The target was a spore coat U domain-containing protein from Mesorhizobium, possibly just one domain of it. Its site lay between a stretch near the N-terminus and the C-terminal strand. The starting design, a 64-residue minibinder, laid a long strand between the two, with a helix on either side. All structures and effects described here came from computation, and none was measured in an experiment.

Target sequence: MAQTSCSVSATGVSFGTIGILDTAVDTTGDLAVTCTSGASYTVGLNGGLANAQPTARLLADGAATITYGLYKDSARSQPWGDETVSNGTQSGTGSGQAQSFTIYGRIPAQMSPIPGVYGDTITVTVTY

Starting binder: VNPKYQILMIMASAGGPDEEEEEFLAENGAAEAESPEELERRRREMERRMREFQERMRARRAAA

A model of the two together, with the target as the first chain:
Amino acid sequence: MAQTSCSVSATGVSFGTIGILDTAVDTTGDLAVTCTSGASYTVGLNGGLANAQPTARLLADGAATITYGLYKDSARSQPWGDETVSNGTQSGTGSGQAQSFTIYGRIPAQMSPIPGVYGDTITVTVTY
Amino acid sequence: VNPKYQILMIMASAGGPDEEEEEFLAENGAAEAESPEELERRRREMERRMREFQERMRARRAAA
């Protein structure tokens, strides 16, 4: 019986400095999954601090919030979520080496936020 | 079967450049966990560090 193992690594994601939100602000992050060769796996992103839907996630600084989304694709048309979201996860097959997934982020146009540092925490789950 | 977990911070700074956010995120923006118990502990710790950072930046902004 071959033993399957996976590891995941990523760095925090920043939208940088934002000002007036009359247009969307986009960013990217990287996530690397290393699984035993041949292992099927899925990668999900939960709803964060607000337990939000993947199209309406919240960055918060106290009571103040900014709406944002995380996406699987560069066009930012396919939200990245978890198993509670239809087609929300990404899947892969392990190669024994790191496999990269880009996290596509967007703060859509919305009312400009009050000054602050806005944050969210996302749990990444690799299921194998 | 136990899933593998990673916790990530997502951040944005409103109201001007924030070199301190970049440093904070590099040091505190990700954590691993191998169990639900460890995940919860690390998540709470990461959230506490984020709140402390936010309070520090708010205080600095008020003093300016």

Each variant was built on the parent sequence, meaning the best binder up to that point, and compared with it. Mutations always refer to the binder.

Q6L made binding less likely, by the model. The glutamine had rested against target V8, S9, A10 and V124, pairing its backbone with V124. The leucine paired with target V126 instead and sat against C6, S7 and V8, while binder L8 lost its backbone bond to target I122. The strand had slipped along the site, which may have mattered more than the side chain's chemistry.

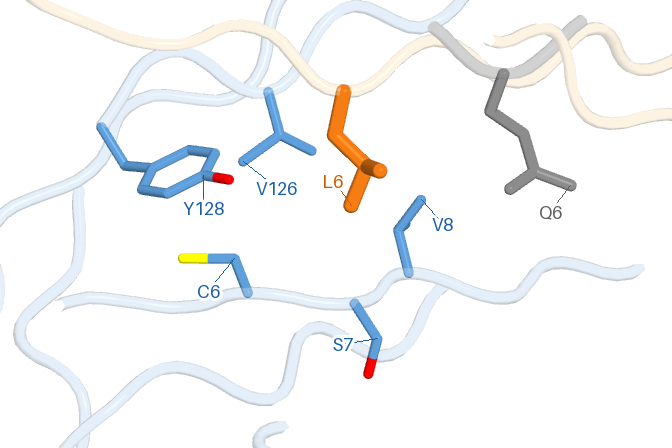
Q6L near target C6, V8 and V126, with the old binder overlaid on the new pose, the old side chain gray, the new one orange and target residues blue. The close-ups each come from a single predicted structure, whose polar contacts are dashed; the discussion ignores those that don't recur across predictions.

P17N, in the loop after the binder's strand, left the predicted chance of binding about the same. Proline and asparagine both only grazed target T17, so little seemed to depend on this side chain.

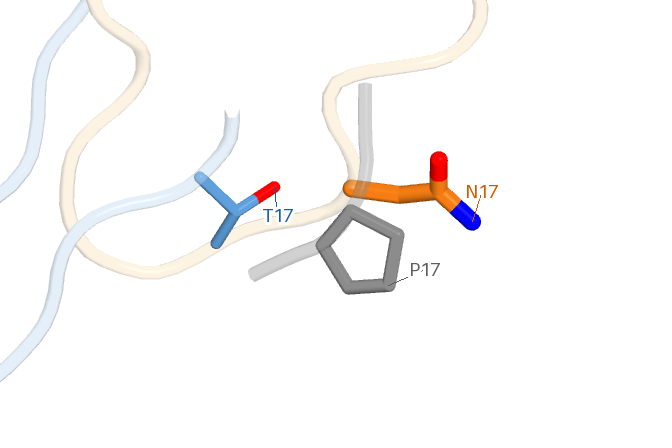
P17N beside target T17.

With E47R, in the second helix, the model saw no real difference. Glutamate had touched target L49 and T121 and hydrogen-bonded to the latter, while arginine kept only L49. That bond was apparently dispensable.

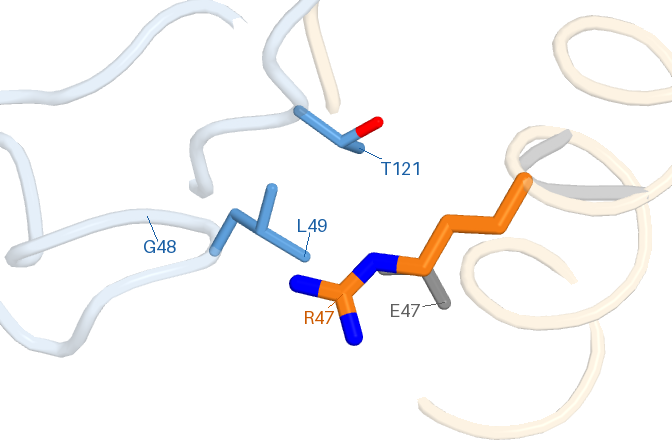
E47R with target G48, L49 and T121.

Combining I7V, A14G, L25E and L39K gave a variant much less likely to bind, by the model, which could not place it reliably. Binder I7 had been peripheral, but A14 had nestled against target I18, P113 and Y118, L25 against G12 through S14, and L39 against T123. Removing a methyl group and charging two leucine positions plausibly spoiled those contacts, though no single mutation could be blamed.

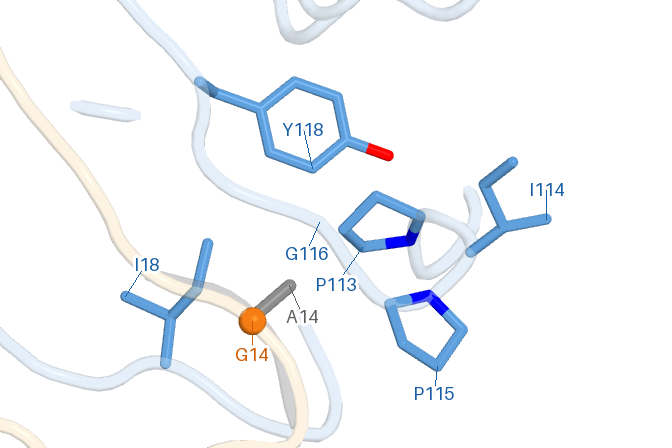
A14G with target I18, P113 and Y118.

A variant carrying I10F, A12V, Q54N and R61Q was about as likely to bind as the parent sequence, by the model. Its pose was different, with the strand displaced by two residues. Binder V12 took over the hydrophobic pocket of target V13, F15, L59 and Y68 from position 10, and F10 moved toward target I103, I122 and V124. In the second helix, N54 lost the bonds to target A60 and V117, and Q61 left target P115. Refilling the pocket with valine may have preserved the result.

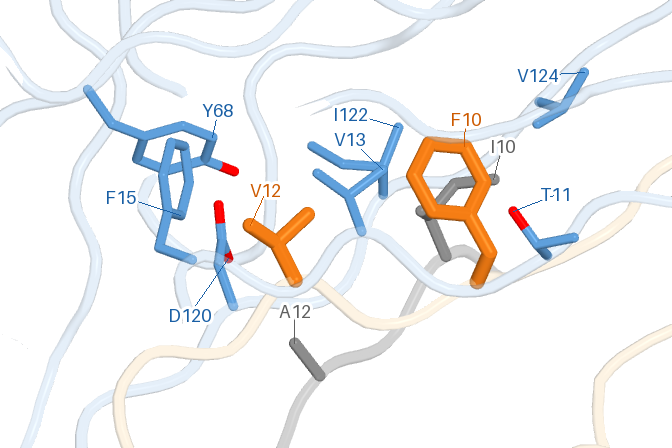
I10F and A12V near target V13, F15, Y68 and I122, with the old binder overlaid on the new pose.

K4F was neutral in the prediction. It exchanged the lysine's hydrogen bond to the backbone of target C6 for ring contacts with S7 and V8, apparently an even trade. Backbone pairing with target V126 survived.

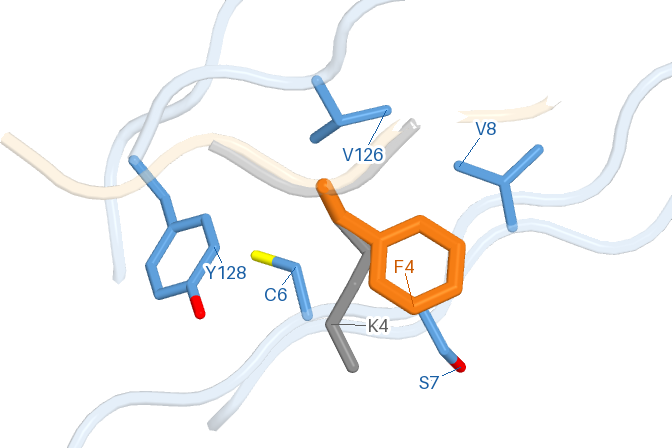
K4F with target C6, S7, V8 and V126.

M11L, F53A, R58I and R61Q together made binding far less likely, by the model. Leucine kept the backbone bonds to target V13 and F15, but the second helix lost the contact of F53 with target V117, the salt bridge from R58 to target D61, and the contact of R61 with target P115. Binder G15 also lost its backbone bond to target I18. Loosening the end of that helix seemed the likeliest cause.

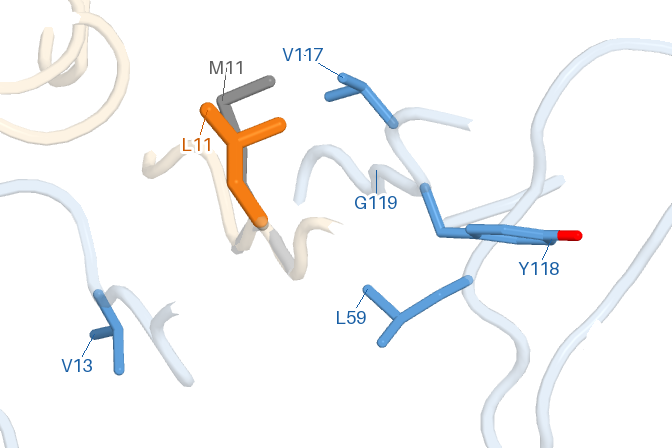
M11L with target V13, L59 and V117.

The set K4A, A14E, P17I and R58I lowered the modelled likelihood of binding. A4 kept only its backbone pairing, I17 left the target, and I58 could not form the salt bridge to target D61. E14 still reached target I18 and P113 but lost Y118, and binder G15 and G16 lost their backbone bonds. A charged side chain may have fitted poorly in that nonpolar corner, although its effect was not isolated.

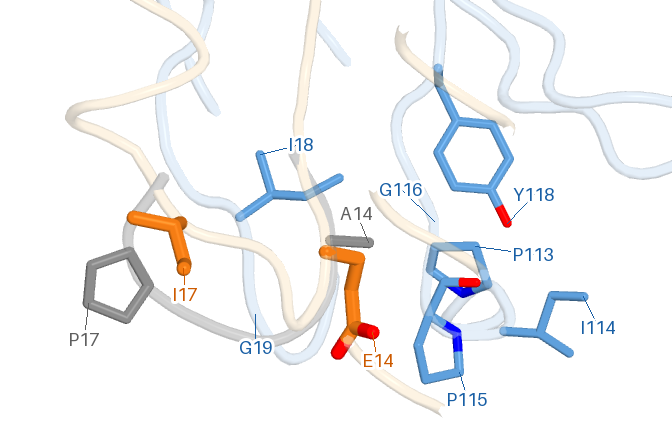
A14E and P17I near target I18, P113, P115 and Y118.

A12S left the design about as likely to bind, by the model. Alanine had touched target F15, whereas serine hydrogen-bonded to the backbone of target G16, and both paired with Y118. The small hydroxyl group seemed to pay its way by finding a partner.

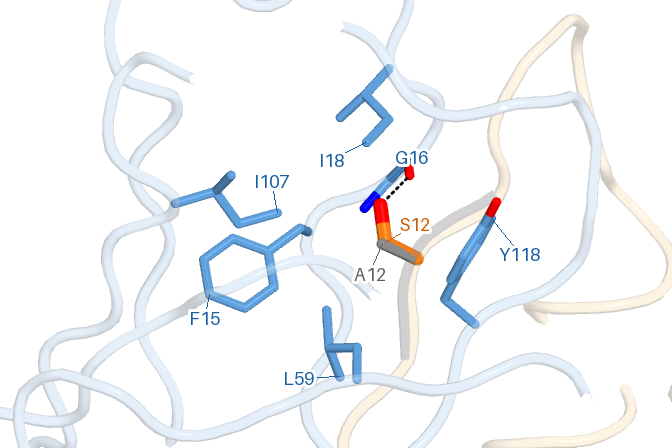
A12S with target F15, G16 and Y118.

With N2L, K4M, Q6T and I10N, the binder was predicted to be less likely to bind. All four positions lost their backbone bonds to the target's C-terminal strand. L2 and M4 made only faint contact, T6 retained just target V124, and N10 no longer filled the pocket around target F15, L59 and Y68. A polar amide suits such a pocket poorly, but the loosening extended along much of the strand.

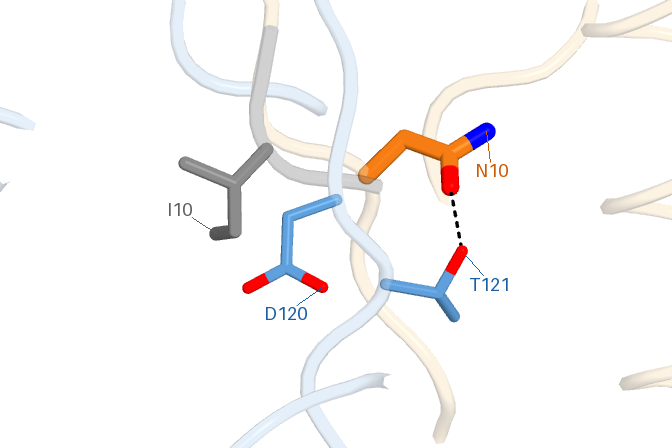
I10N near target D120 and T121, with the old binder overlaid on the new pose.

E21I, in the first helix, made the design more likely to bind, by the model. Glutamate had hydrogen-bonded to target S14. Isoleucine instead leaned on target V117, and binder E22 took over the bond to S14. Gaining a hydrophobic contact while keeping the polar one probably outweighed small losses at binder L25 and M46. This variant became the parent sequence.

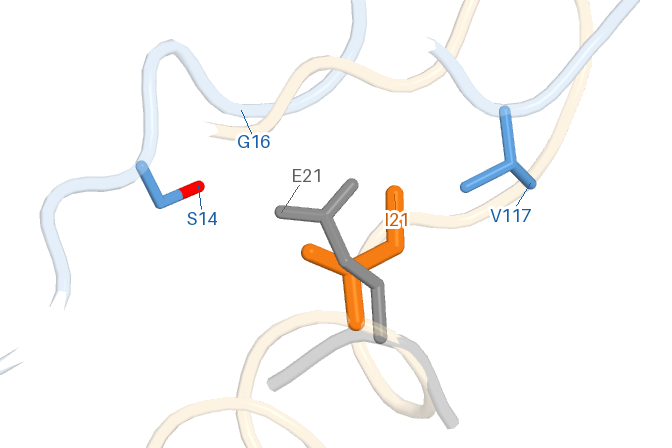
E21I with target S14, G16 and V117.

Y5R did not appreciably change the predicted odds of binding. Tyrosine had lain on target T125, and arginine hydrogen-bonded to it and also reached T123. Binder L39 lost touch with that same T123, so the gains and losses may have cancelled.

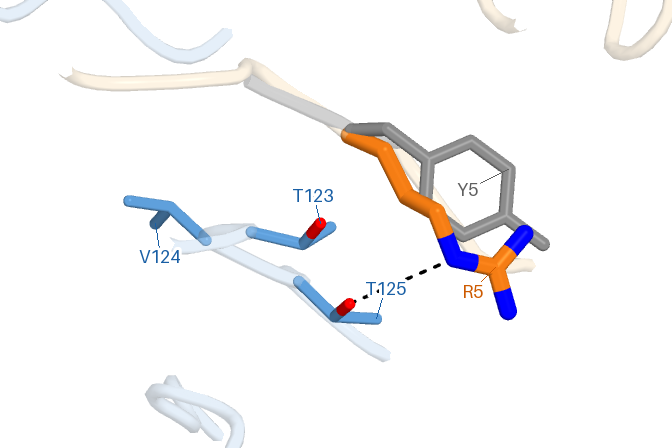
Y5R with target T123, V124 and T125.

K4F, I10Y, I21F and Q54N in combination were much less likely to bind, by the model. F4 added target S7 and V8, F21 added S14 and G16, and the shorter N54 kept its bond to target V117 but lost the one to A60. Y10 gave up target F15 and L59 for L70, I103 and I122. Since K4F had been neutral alone, a bulky, hydroxyl-bearing ring among hydrophobic residues was a reasonable suspect, but the contacts did not settle it.

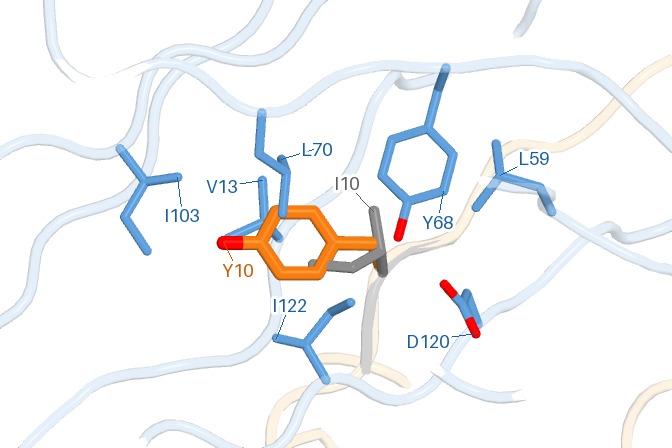
I10Y with target V13, L59, Y68, L70 and I103.

P3K raised the likelihood of binding in the model and was carried into the parent sequence. Proline had only skimmed the end of the target's C-terminal strand, while lysine lay across target T125 and T127. Lysine also fits an extended strand more readily than proline and has a long aliphatic stem, either of which could explain the gain.

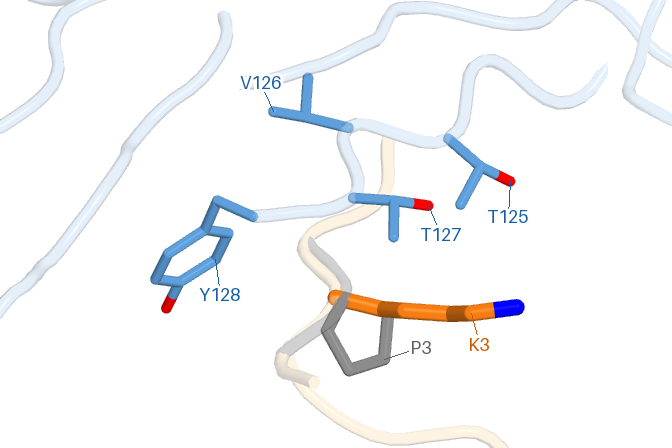
P3K with target T125 through Y128.

R43V, in the second helix, left binding about equally likely in the model. Arginine had made no lasting contact, and valine just brushed target T123. Binder E47 let go of target T121, again with no evident cost.

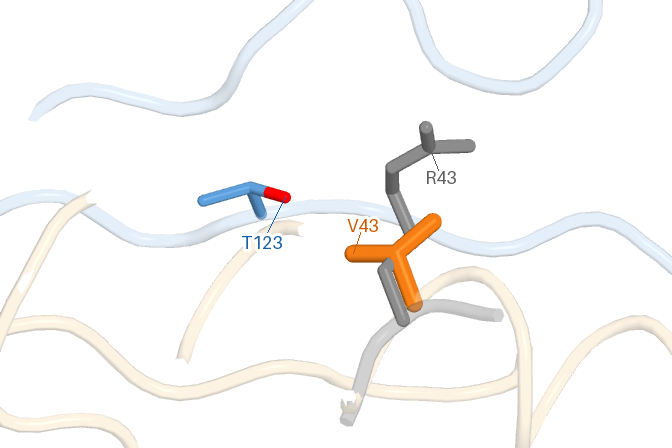
R43V near target T123.

Introducing A12D, P17N, L25F and R61Q left the binder far less likely to bind, by the model. The strand slid, and D12 paired with target G16 and I18 instead of Y118, also bonding to T17. N17 lost contact, F25 added target V13, and Q61 lost the salt bridge that R61 had by then formed with target D61. Aspartate may have been unable to stay where alanine, serine and valine had faced target F15, though the other mutations could have contributed.

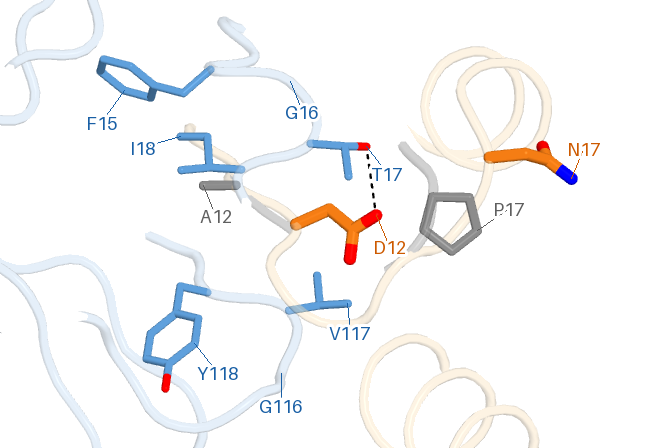
A12D and P17N near target F15, G16, T17, I18 and Y118.

The variant with N2H, Q6L, E22R and E32F was more likely to bind, by the model, and became the parent sequence. H2 kept the asparagine's contacts with target Y128, and R22 gave up the bond to target S14. F32, in the binder's second strand, covered target S7 and V8, where glutamate had hardly reached. This time L6 stayed in register, against target V8, S9, A10 and V124. Leucine and phenylalanine may have jointly buried target V8, but the credit belonged to the whole set.

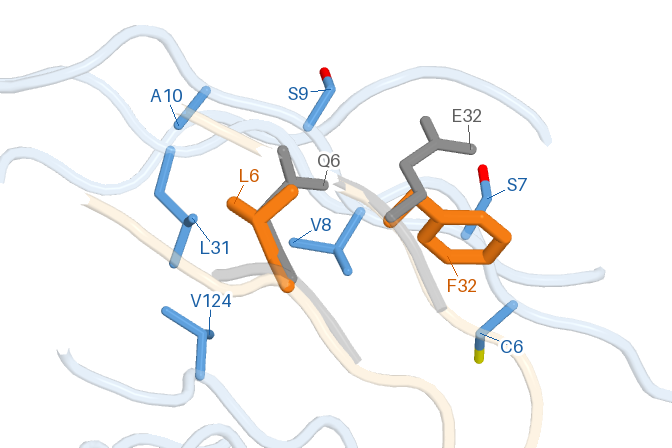
Q6L and E32F with target S7, V8, A10 and V124.

K4I, L6V, P17S and E47Q made no clear difference to predicted binding. I4 replaced the lysine's hydrogen bonds to target C6 and Y128 with broader nonpolar contact, and V6 lost target S9 but held V8, A10 and V124. S17 remained peripheral, and Q47 still bonded to target T121. Isoleucine and valine both favor strands, which may explain the tolerance.

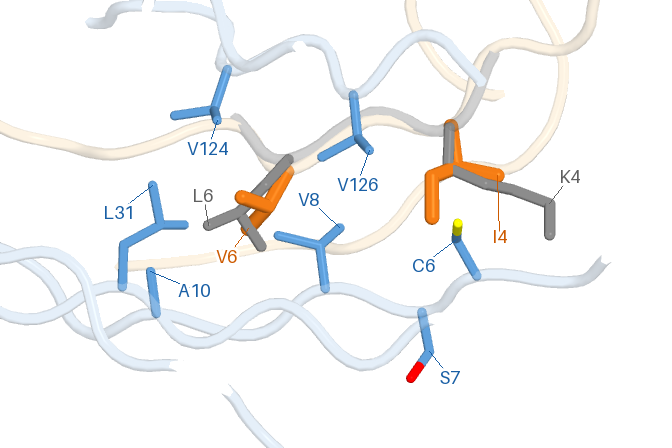
K4I and L6V with target C6, V8, A10, V124 and V126.

I10T, A14G, L25R and F32Y together cut the modelled likelihood of binding sharply. The strand moved out of register, and T10 left the hydrophobic pocket, making only backbone bonds to target V13 and F15. G14 scarcely reached target I18 and P115, R25 bonded to target S14 but lost G12, and Y32 came away from target S7 and V8. Losing several nonpolar anchors at once probably let the strand slide.

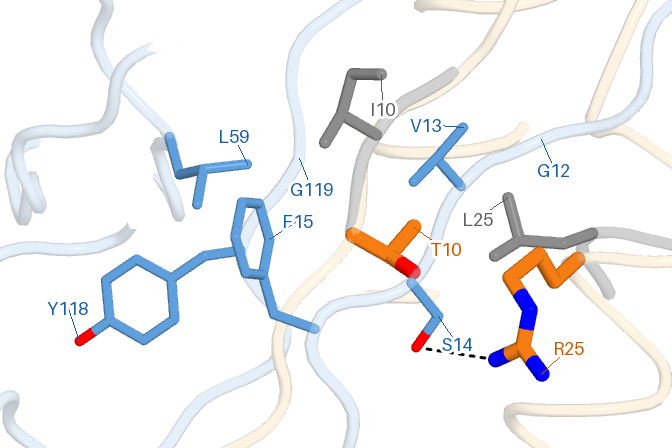
I10T and L25R near target G12, V13, S14, F15 and L59.

The best design overall carried N2H, P3K, Q6L, E21I, E22R and E32F. By the model, it was much more likely to bind than the starting design, and its interface was predicted with confidence.

Final binder: VHKKYLILMIMASAGGPDEEIREFLAENGAAFAESPEELERRRREMERRMREFQERMRARRAAA

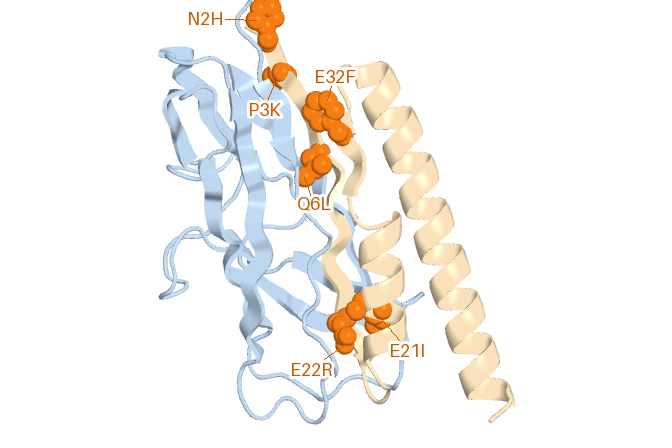
The final complex, with the target pale blue, the binder pale orange and the side chains that differ from the start as orange spheres.

The predictions favored a binder strand paired on both edges, with target G116 through Y128 on one side and V13 through I18 on the other. Along it, they favored isoleucine at position 10 for the pocket of target V13, F15, L59 and Y68, a small residue such as alanine or serine at 12, and alanine at 14 beside target I18 and Y118. Lysine beat proline at 3. Leucine or valine suited position 6 in a background that included F32 over target V8, whereas Q6L alone displaced the strand.

Beyond the strand, the model preferred isoleucine to glutamate at 21, against target V117. The best design also kept L25 on target G12 and S14, F53 and Q54 on target V117, and R58 and R61 paired with target D61. Positions 4, 5, 17, 43 and 47 tolerated the single substitutions tried. The changes to avoid, judged only from combined mutations, were polar residues at 10, aspartate at 12, glycine or glutamate at 14, a charge at 25, and stripping several contacts from the end of the second helix.